Client: The target is bacterial L-rhamnose mutarotase: MQRMGMVIGIAPDRIAEYKTLHAAVWPQVLARLTAAHVGNYSIFLREPENLLFGYWEYHGEDFEADMAAIAADPETQRWWTFCAPCQQPLASRAEGEHWAMMEQVFYLA

The starting minibinder is: SARERFRRALIARIPNSRAILDEYFERNPAGADPEGEERLIEFFLSQVRNGRRAYRRAIERERRR

A model of the two together, with the target as the first chain:
Amino acid sequence: MQRMGMVIGIAPDRIAEYKTLHAAVWPQVLARLTAAHVGNYSIFLREPENLLFGYWEYHGEDFEADMAAIAADPETQRWWTFCAPCQQPLASRAEGEHWAMMEQVFYLA
Amino acid sequence: SARERFRRALIARIPNSRAILDEYFERNPAGADPEGEERLIEFFLSQVRNGRRAYRRAIERERRR
């Protein structure tokens, strides 16, 4: 199991839209995340810095395969066409990243 | 058009994406949401190995004509 933290910017004029979308995430999108072995997924918003912080716990054995299965799902792709226009990737993100992955520096069970 | 070349590049590389991208571009005619469209393009290009490089090369070839 892996604990993953991630961060992305959000356009200030899209904050309300993003919150509305995430108040009722499409059931098929949630099912794909569960099928990819993702659990305890939270997204936190910080204004006025306009950052979204994601956290999830990944319980799978092949992360790349599980993420590829999510990305191939048409309903998830459709969901992303609503979400991606709201997000502003950080300039400091690694090559190929959309959300910037964060280093875990502390854990208490 | 640039939108159409971009759309074709994504469809070829992202499984099942043709109908989804058609829906998006129908929902967002050219110029309706230029910032949102740019963010969407960047997102889907991030899903494709070498996608950004291929797109930049296509734009550069257009400029040289």

Consultant: All structures and outcomes here come from computation, not from experiment.

Client: Assume the binder has aspartate in place of Phe43 and valine in place of Phe44. Is binding predicted to drop?

Consultant: Yes, it's predicted to drop sharply. These second-helix rings cover the target's Gln77, Trp80, Thr81, Ala84 and His98, and without them no reliable complex emerges. Putting a charge against Trp80 is probably costly, though either substitution could be responsible.

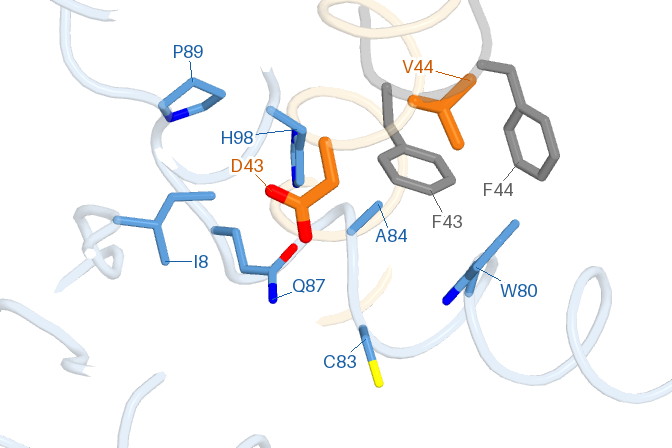
Aspartate in place of Phe43 and valine in place of Phe44, overlaid on the earlier pose, with old side chains gray, new ones orange and target residues, including Trp80, Ala84 and His98, blue. Here and below, any dashes link polar atoms that lie close in one sampled model; the discussion ignores those that don't recur across predictions.

Client: Should I expect methionine in place of Arg13, with tyrosine in place of Leu40, to leave binding intact or change it?

Consultant: Expect a change, much for the worse. The binder's Arg13 has no steady partner, but its Leu40 rests on the target's Thr81. The candidate has no convincing placement, perhaps because tyrosine crowds that spot.

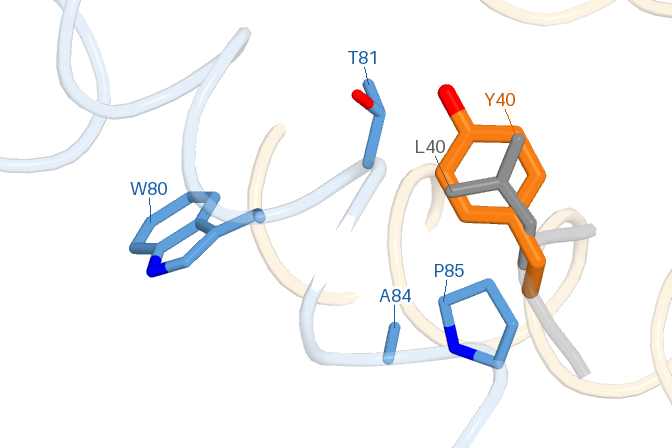
Tyrosine in place of Leu40, near target Trp80, Thr81, Ala84 and Pro85.

Client: Is the candidate with serine in place of Ile20 and alanine in place of Glu38 a stronger or weaker binder?

Consultant: Far weaker in the prediction, with no dependable pose. The binder's Ile20, on the first helix, lies against target Pro74, Gln77 and Arg78, while its Glu38 makes no lasting contact. Polar serine may suit that patch poorly, but its effect isn't isolated.

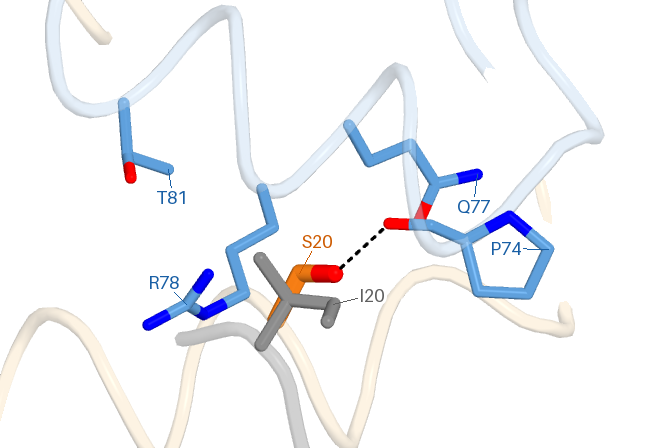
Serine in place of Ile20, near target Pro74, Gln77 and Arg78.

Client: Tell me what you would expect from asparagine in place of Ile20 and aspartate in place of Arg39.

Consultant: I'd expect much weaker binding, and the docking becomes uncertain. Binder position 20 again turns polar, and the second helix loses the arginine that hydrogen-bonds to the backbone of target Pro85. Either could matter.

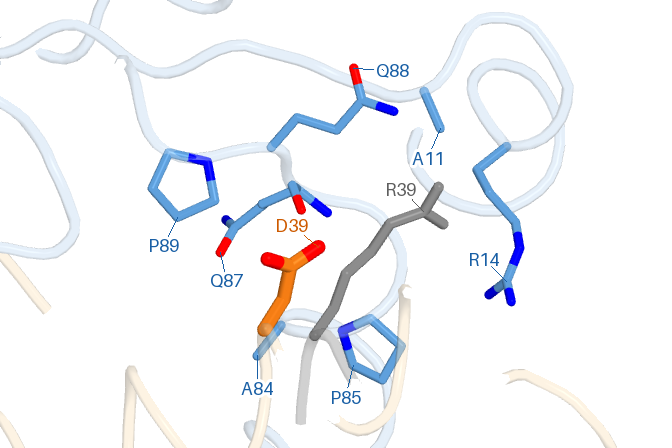
Aspartate in place of Arg39, near target Arg14, Pro85 and Gln88.

Client: Would tyrosine in place of Leu40, alone, be a step backward?

Consultant: Yes, predicted binding worsens greatly. This substitution is enough to leave the binder without a credible pose. Leucine fits against target Thr81, where a larger ring with a hydroxyl probably lacks room.

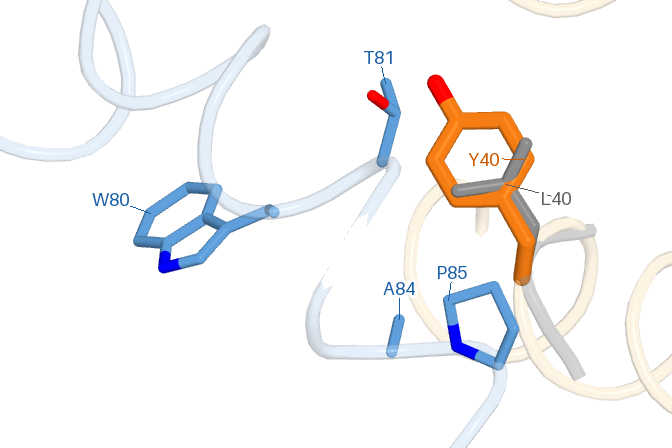
Tyrosine in place of Leu40, beside target Trp80, Thr81, Ala84 and Pro85.

Client: What does tyrosine in place of Phe6 do to the strength of the complex?

Consultant: It's predicted to strengthen it, so this candidate becomes the template, the design that further substitutions build on. Neither ring at this first-helix position touches the target consistently, so the contacts don't explain the gain.

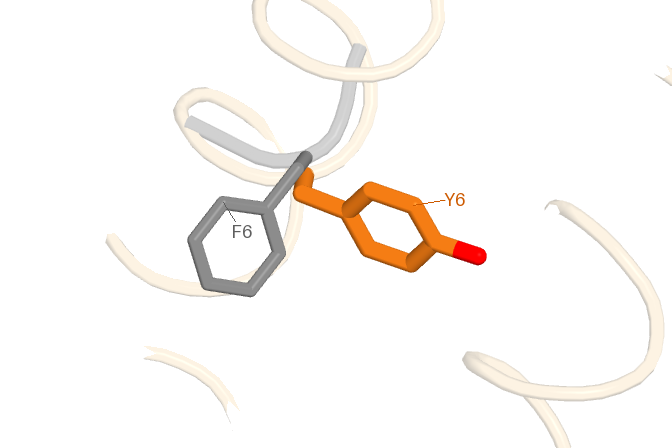
Tyrosine in place of Phe6, with no target residue close enough to show.

Client: Assume phenylalanine in place of Tyr24 and leucine in place of Phe44. Is binding predicted to drop?

Consultant: Yes, a steep drop is predicted, with no trustworthy pose. In the template both rings lean on target Thr81, and the binder's Phe44 also meets target Gln77 and Trp80. Both replacements are hydrophobic, so shape or the missing hydroxyl may matter.

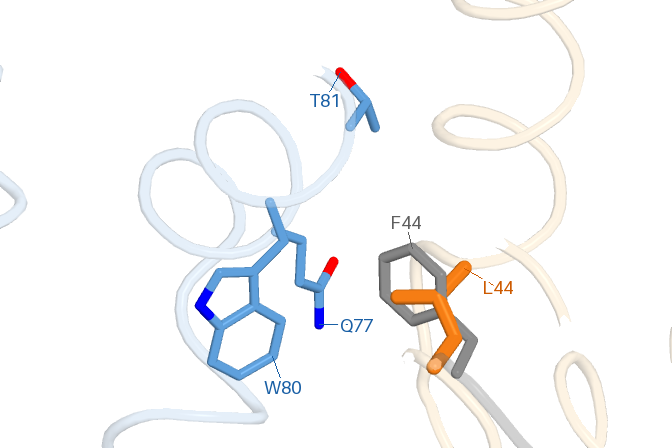
Leucine in place of Phe44, near target Gln77, Trp80 and Thr81.

Client: Should I expect leucine in place of Pro15 to leave binding intact, or change it?

Consultant: Expect a change for the worse. This first-helix position loses its backbone hydrogen bond to target Gln77, and the binder shifts. Its Tyr6 now reaches target Glu64 and Ala65, but its Ile20 leaves target Pro74 and its Phe44 leaves target Trp80, apparently a poor trade.

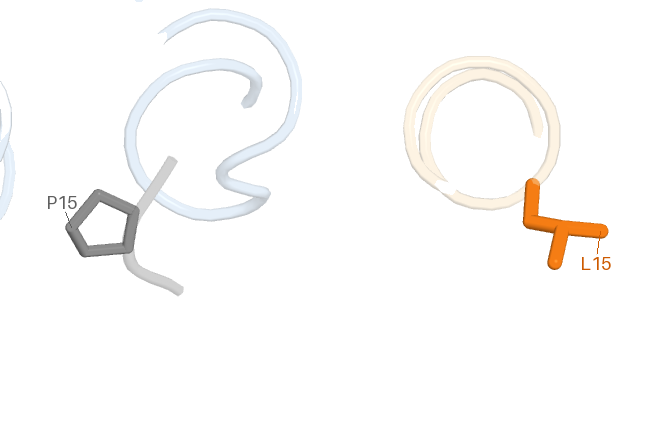
Leucine in place of Pro15, with the old binder overlaid on the new pose and no target residue close enough to show.

Client: Is the candidate with methionine in place of Phe44 stronger or weaker than the template?

Consultant: Weaker, by prediction. Methionine fails to keep the ring's contacts with target Gln77, Trp80 and Thr81, and the binder's Leu40 loses target Pro85. In this pose, a flexible chain seems a poor replacement for a flat ring.

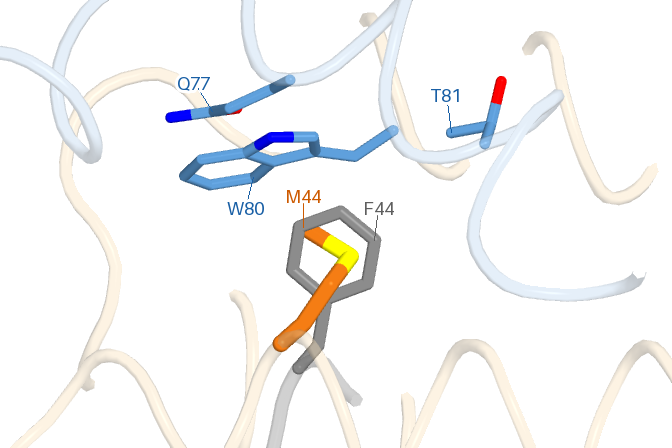
Methionine in place of Phe44, near target Gln77, Trp80 and Thr81.

Client: Tell me what you would expect arginine in place of Glu23 to do to binding, if anything.

Consultant: I'd expect it to weaken binding greatly, leaving no reliable pose. The first helix's Glu23 forms a salt bridge with target Arg78, and reversing its charge probably turns attraction into repulsion.

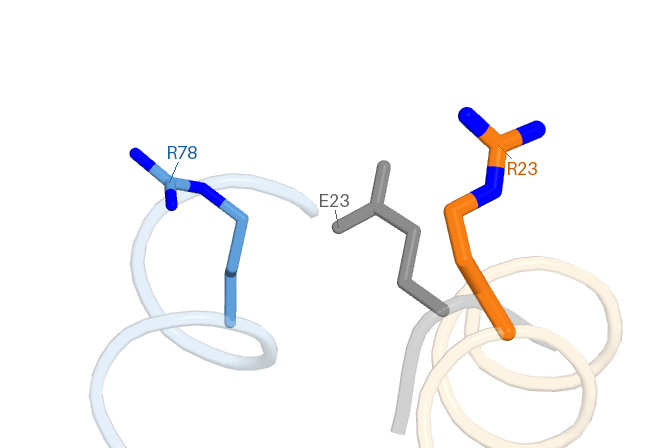
Arginine in place of Glu23, near target Arg78.

Client: Would leucine in place of Pro15, together with alanine in place of Ile20, be a step backward?

Consultant: No, it's a predicted step forward, and both substitutions join Tyr6 in the template. The binder shifts, setting its Tyr6 against target Glu64 and Ala65, with a hydrogen bond to the latter's backbone. Its Ala20 keeps target Gln77 and Arg78 but not Pro74, while its Leu15 has no steady contact and its Phe44 disengages. Since Leu15 alone does worse, alanine helps in this setting, perhaps because a small nonpolar side chain lets the shifted helix settle.

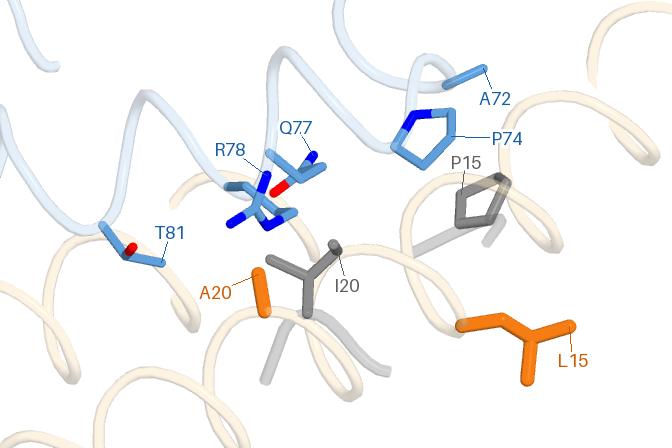
Alanine in place of Ile20 and leucine in place of Pro15, with target Pro74, Gln77 and Arg78.

Client: What do glutamine in place of Arg13 and tyrosine in place of Ala54 do to the strength of the complex?

Consultant: They're predicted to weaken it a great deal. In the template, the binder's Arg13 and Ala54 touch target Ala71 and Glu64, respectively. The candidate docks differently, with glutamine at target Ala24 and Val25 and tyrosine at target Pro27, Gln28 and Ala31. The bulky ring may not fit the original site, but neither substitution is isolated.

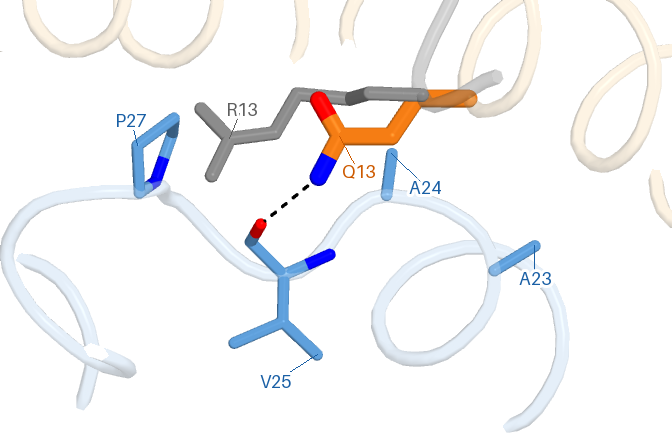
Glutamine in place of Arg13, with the old binder overlaid on the new pose, near target Ala24, Val25 and Pro27.

Client: Assume threonine in place of Tyr6. Is binding predicted to drop?

Consultant: Yes, it's predicted to fall a long way. Tyrosine spreads over target Glu64, Ala65 and Ala68 and hydrogen-bonds to the Ala65 backbone. Threonine keeps none of this, probably because it is too short.

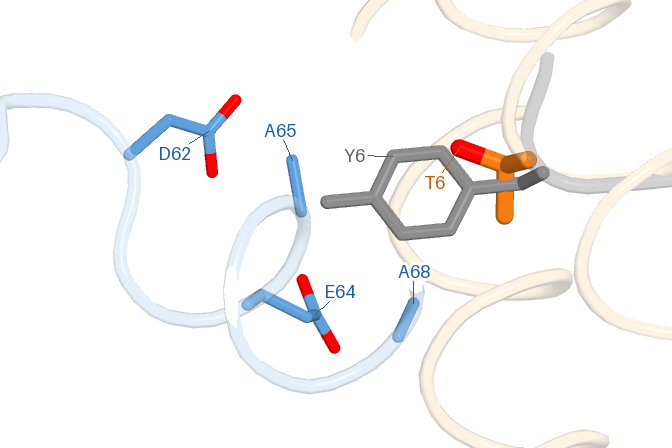
Threonine in place of Tyr6, near target Glu64, Ala65 and Ala68.

Client: Should I expect serine in place of Arg57 to leave binding intact, or change it?

Consultant: Expect a change for the worse. This second-helix arginine makes a salt bridge with target Glu64, which short, neutral serine cannot. New contacts with target Gln88 and Trp80 apparently don't compensate.

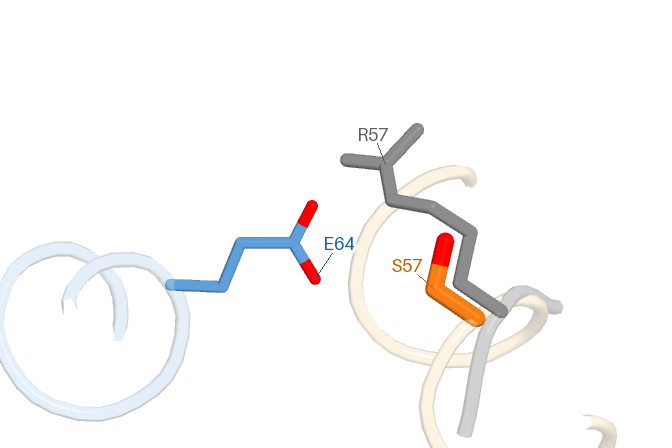
Serine in place of Arg57, near target Glu64.

Client: Is the candidate with valine in place of Asn16 and histidine in place of Arg39 stronger or weaker than the template?

Consultant: Much weaker, as modelled. Valine still touches target Pro74 and Gln77 but loses asparagine's hydrogen bond to the target's Ala72 backbone. Histidine bonds to the backbone of target Gln87 instead of Pro85. Either original bond may be an important anchor.

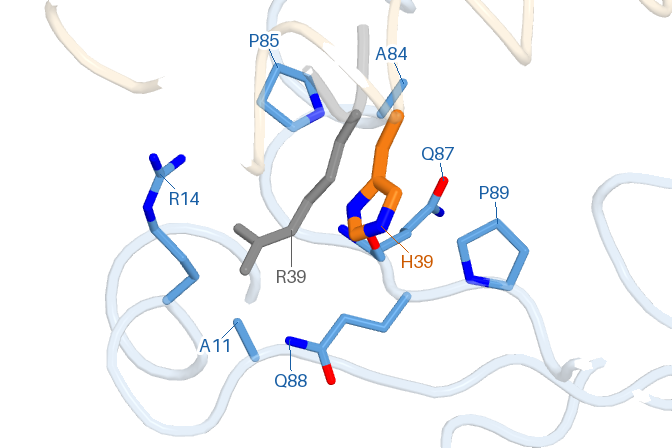
Histidine in place of Arg39, near target Pro85, Gln87, Gln88 and Pro89.

Client: Tell me what you would expect from phenylalanine in place of Ser17.

Consultant: I'd expect weaker binding. The first-helix serine sits against target Gln77, which the ring only grazes, and the binder's Ala12 loses target Ala72. The extra bulk may disturb how the helix sits.

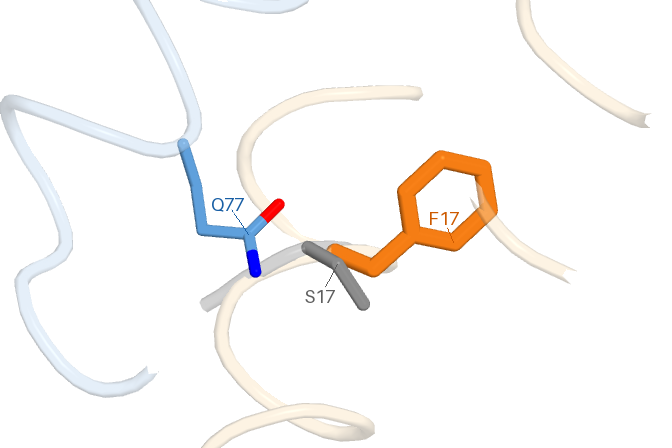
Phenylalanine in place of Ser17, near target Gln77.

Client: Would asparagine in place of Phe43 and leucine in place of Gln47 be a step backward?

Consultant: Yes, a severe drop is predicted, with no convincing pose. The binder loses both the ring that covers target Trp80, Ala84 and His98 and the amide that hydrogen-bonds to target Gln77. Their shares can't be separated.

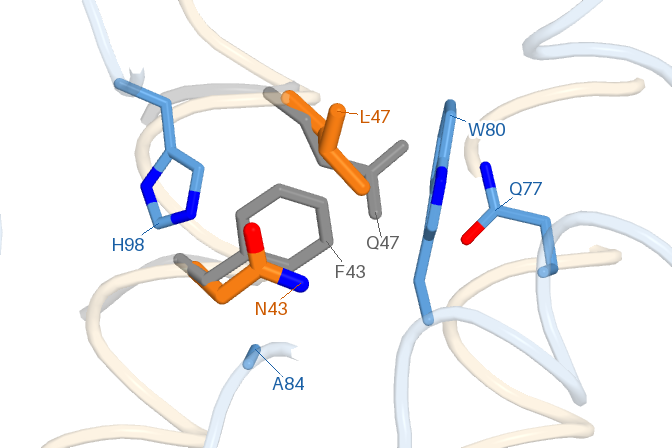
Asparagine in place of Phe43 and leucine in place of Gln47, overlaid on the earlier pose, near target Gln77, Trp80, Ala84 and His98.

Client: What does leucine in place of Arg39 do to the strength of the complex?

Consultant: It's predicted to weaken it. Leucine removes a positive charge near target Arg14 and still touches target Pro85, but gives up the hydrogen bond to that proline's backbone. The bond seems to be worth more than the relief from repulsion.

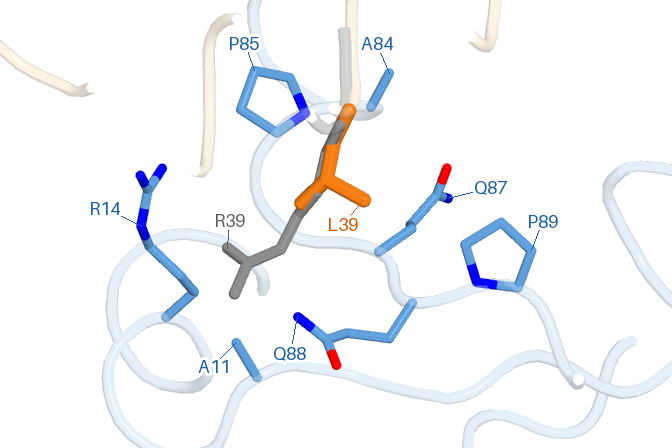
Leucine in place of Arg39, near target Arg14, Pro85 and Gln88.

Client: Assume alanine in place of Gly51. Is binding predicted to drop?

Consultant: No, it's predicted to rise, and the substitution joins the template. Neither residue steadily touches the target, but alanine favors helices and may firm up the second one. The binder's Ala9 gains target Ala68, its Gln47 gains target Trp80, and its Tyr6 hydrogen-bonds to target Glu64 instead of Ala65, while some packing against target Gln77 is lost.

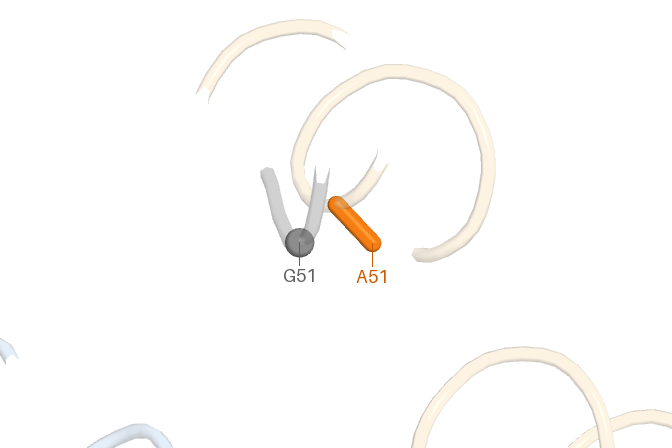
Alanine in place of Gly51, with no target residue close enough to show.

Client: Which design comes out best overall?

Consultant: The one carrying Tyr6, Leu15, Ala20 and Ala51, predicted to be far better than the start, with a confidently modelled interface: SARERYRRALIARILNSRAALDEYFERNPAGADPEGEERLIEFFLSQVRNARRAYRRAIERERRR

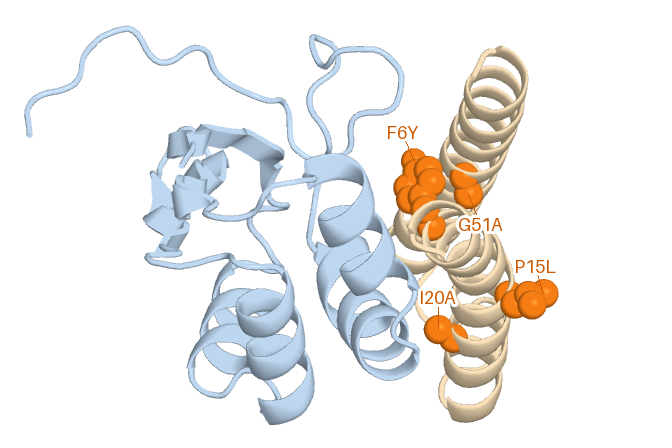
The final complex, with the target pale blue, the binder pale orange and side chains that differ from the start as orange spheres.

Client: What does this target want from a binder?

Consultant: On the binder's first helix, the predictions favor tyrosine at 6 against target Glu64, Ala65 and Ala68, asparagine at 16 for the target's Ala72 backbone, and glutamate at 23 opposite target Arg78. They prefer a small residue at 17, and alanine at 20 when paired with leucine at 15. The binder's Tyr24 and Arg27 meet target Thr81, and its loop Asp33 pairs with target Arg14.

On the second helix, they favor arginine at 39 for the target's Pro85 backbone, leucine at 40 on target Thr81, phenylalanine at 43 and glutamine at 47 around target Trp80, alanine at 51, and arginine at 57 opposite target Glu64. Support for positions 16, 24, 43 and 47 comes only from contacts and paired substitutions, and 27 and 33 are untested.

The predictions argue against a positive charge at 23, bulky rings at 17 or 40, and shorter side chains at 6, 39 or 57. Less certainly, they also disfavor polar residues at 20 or 43.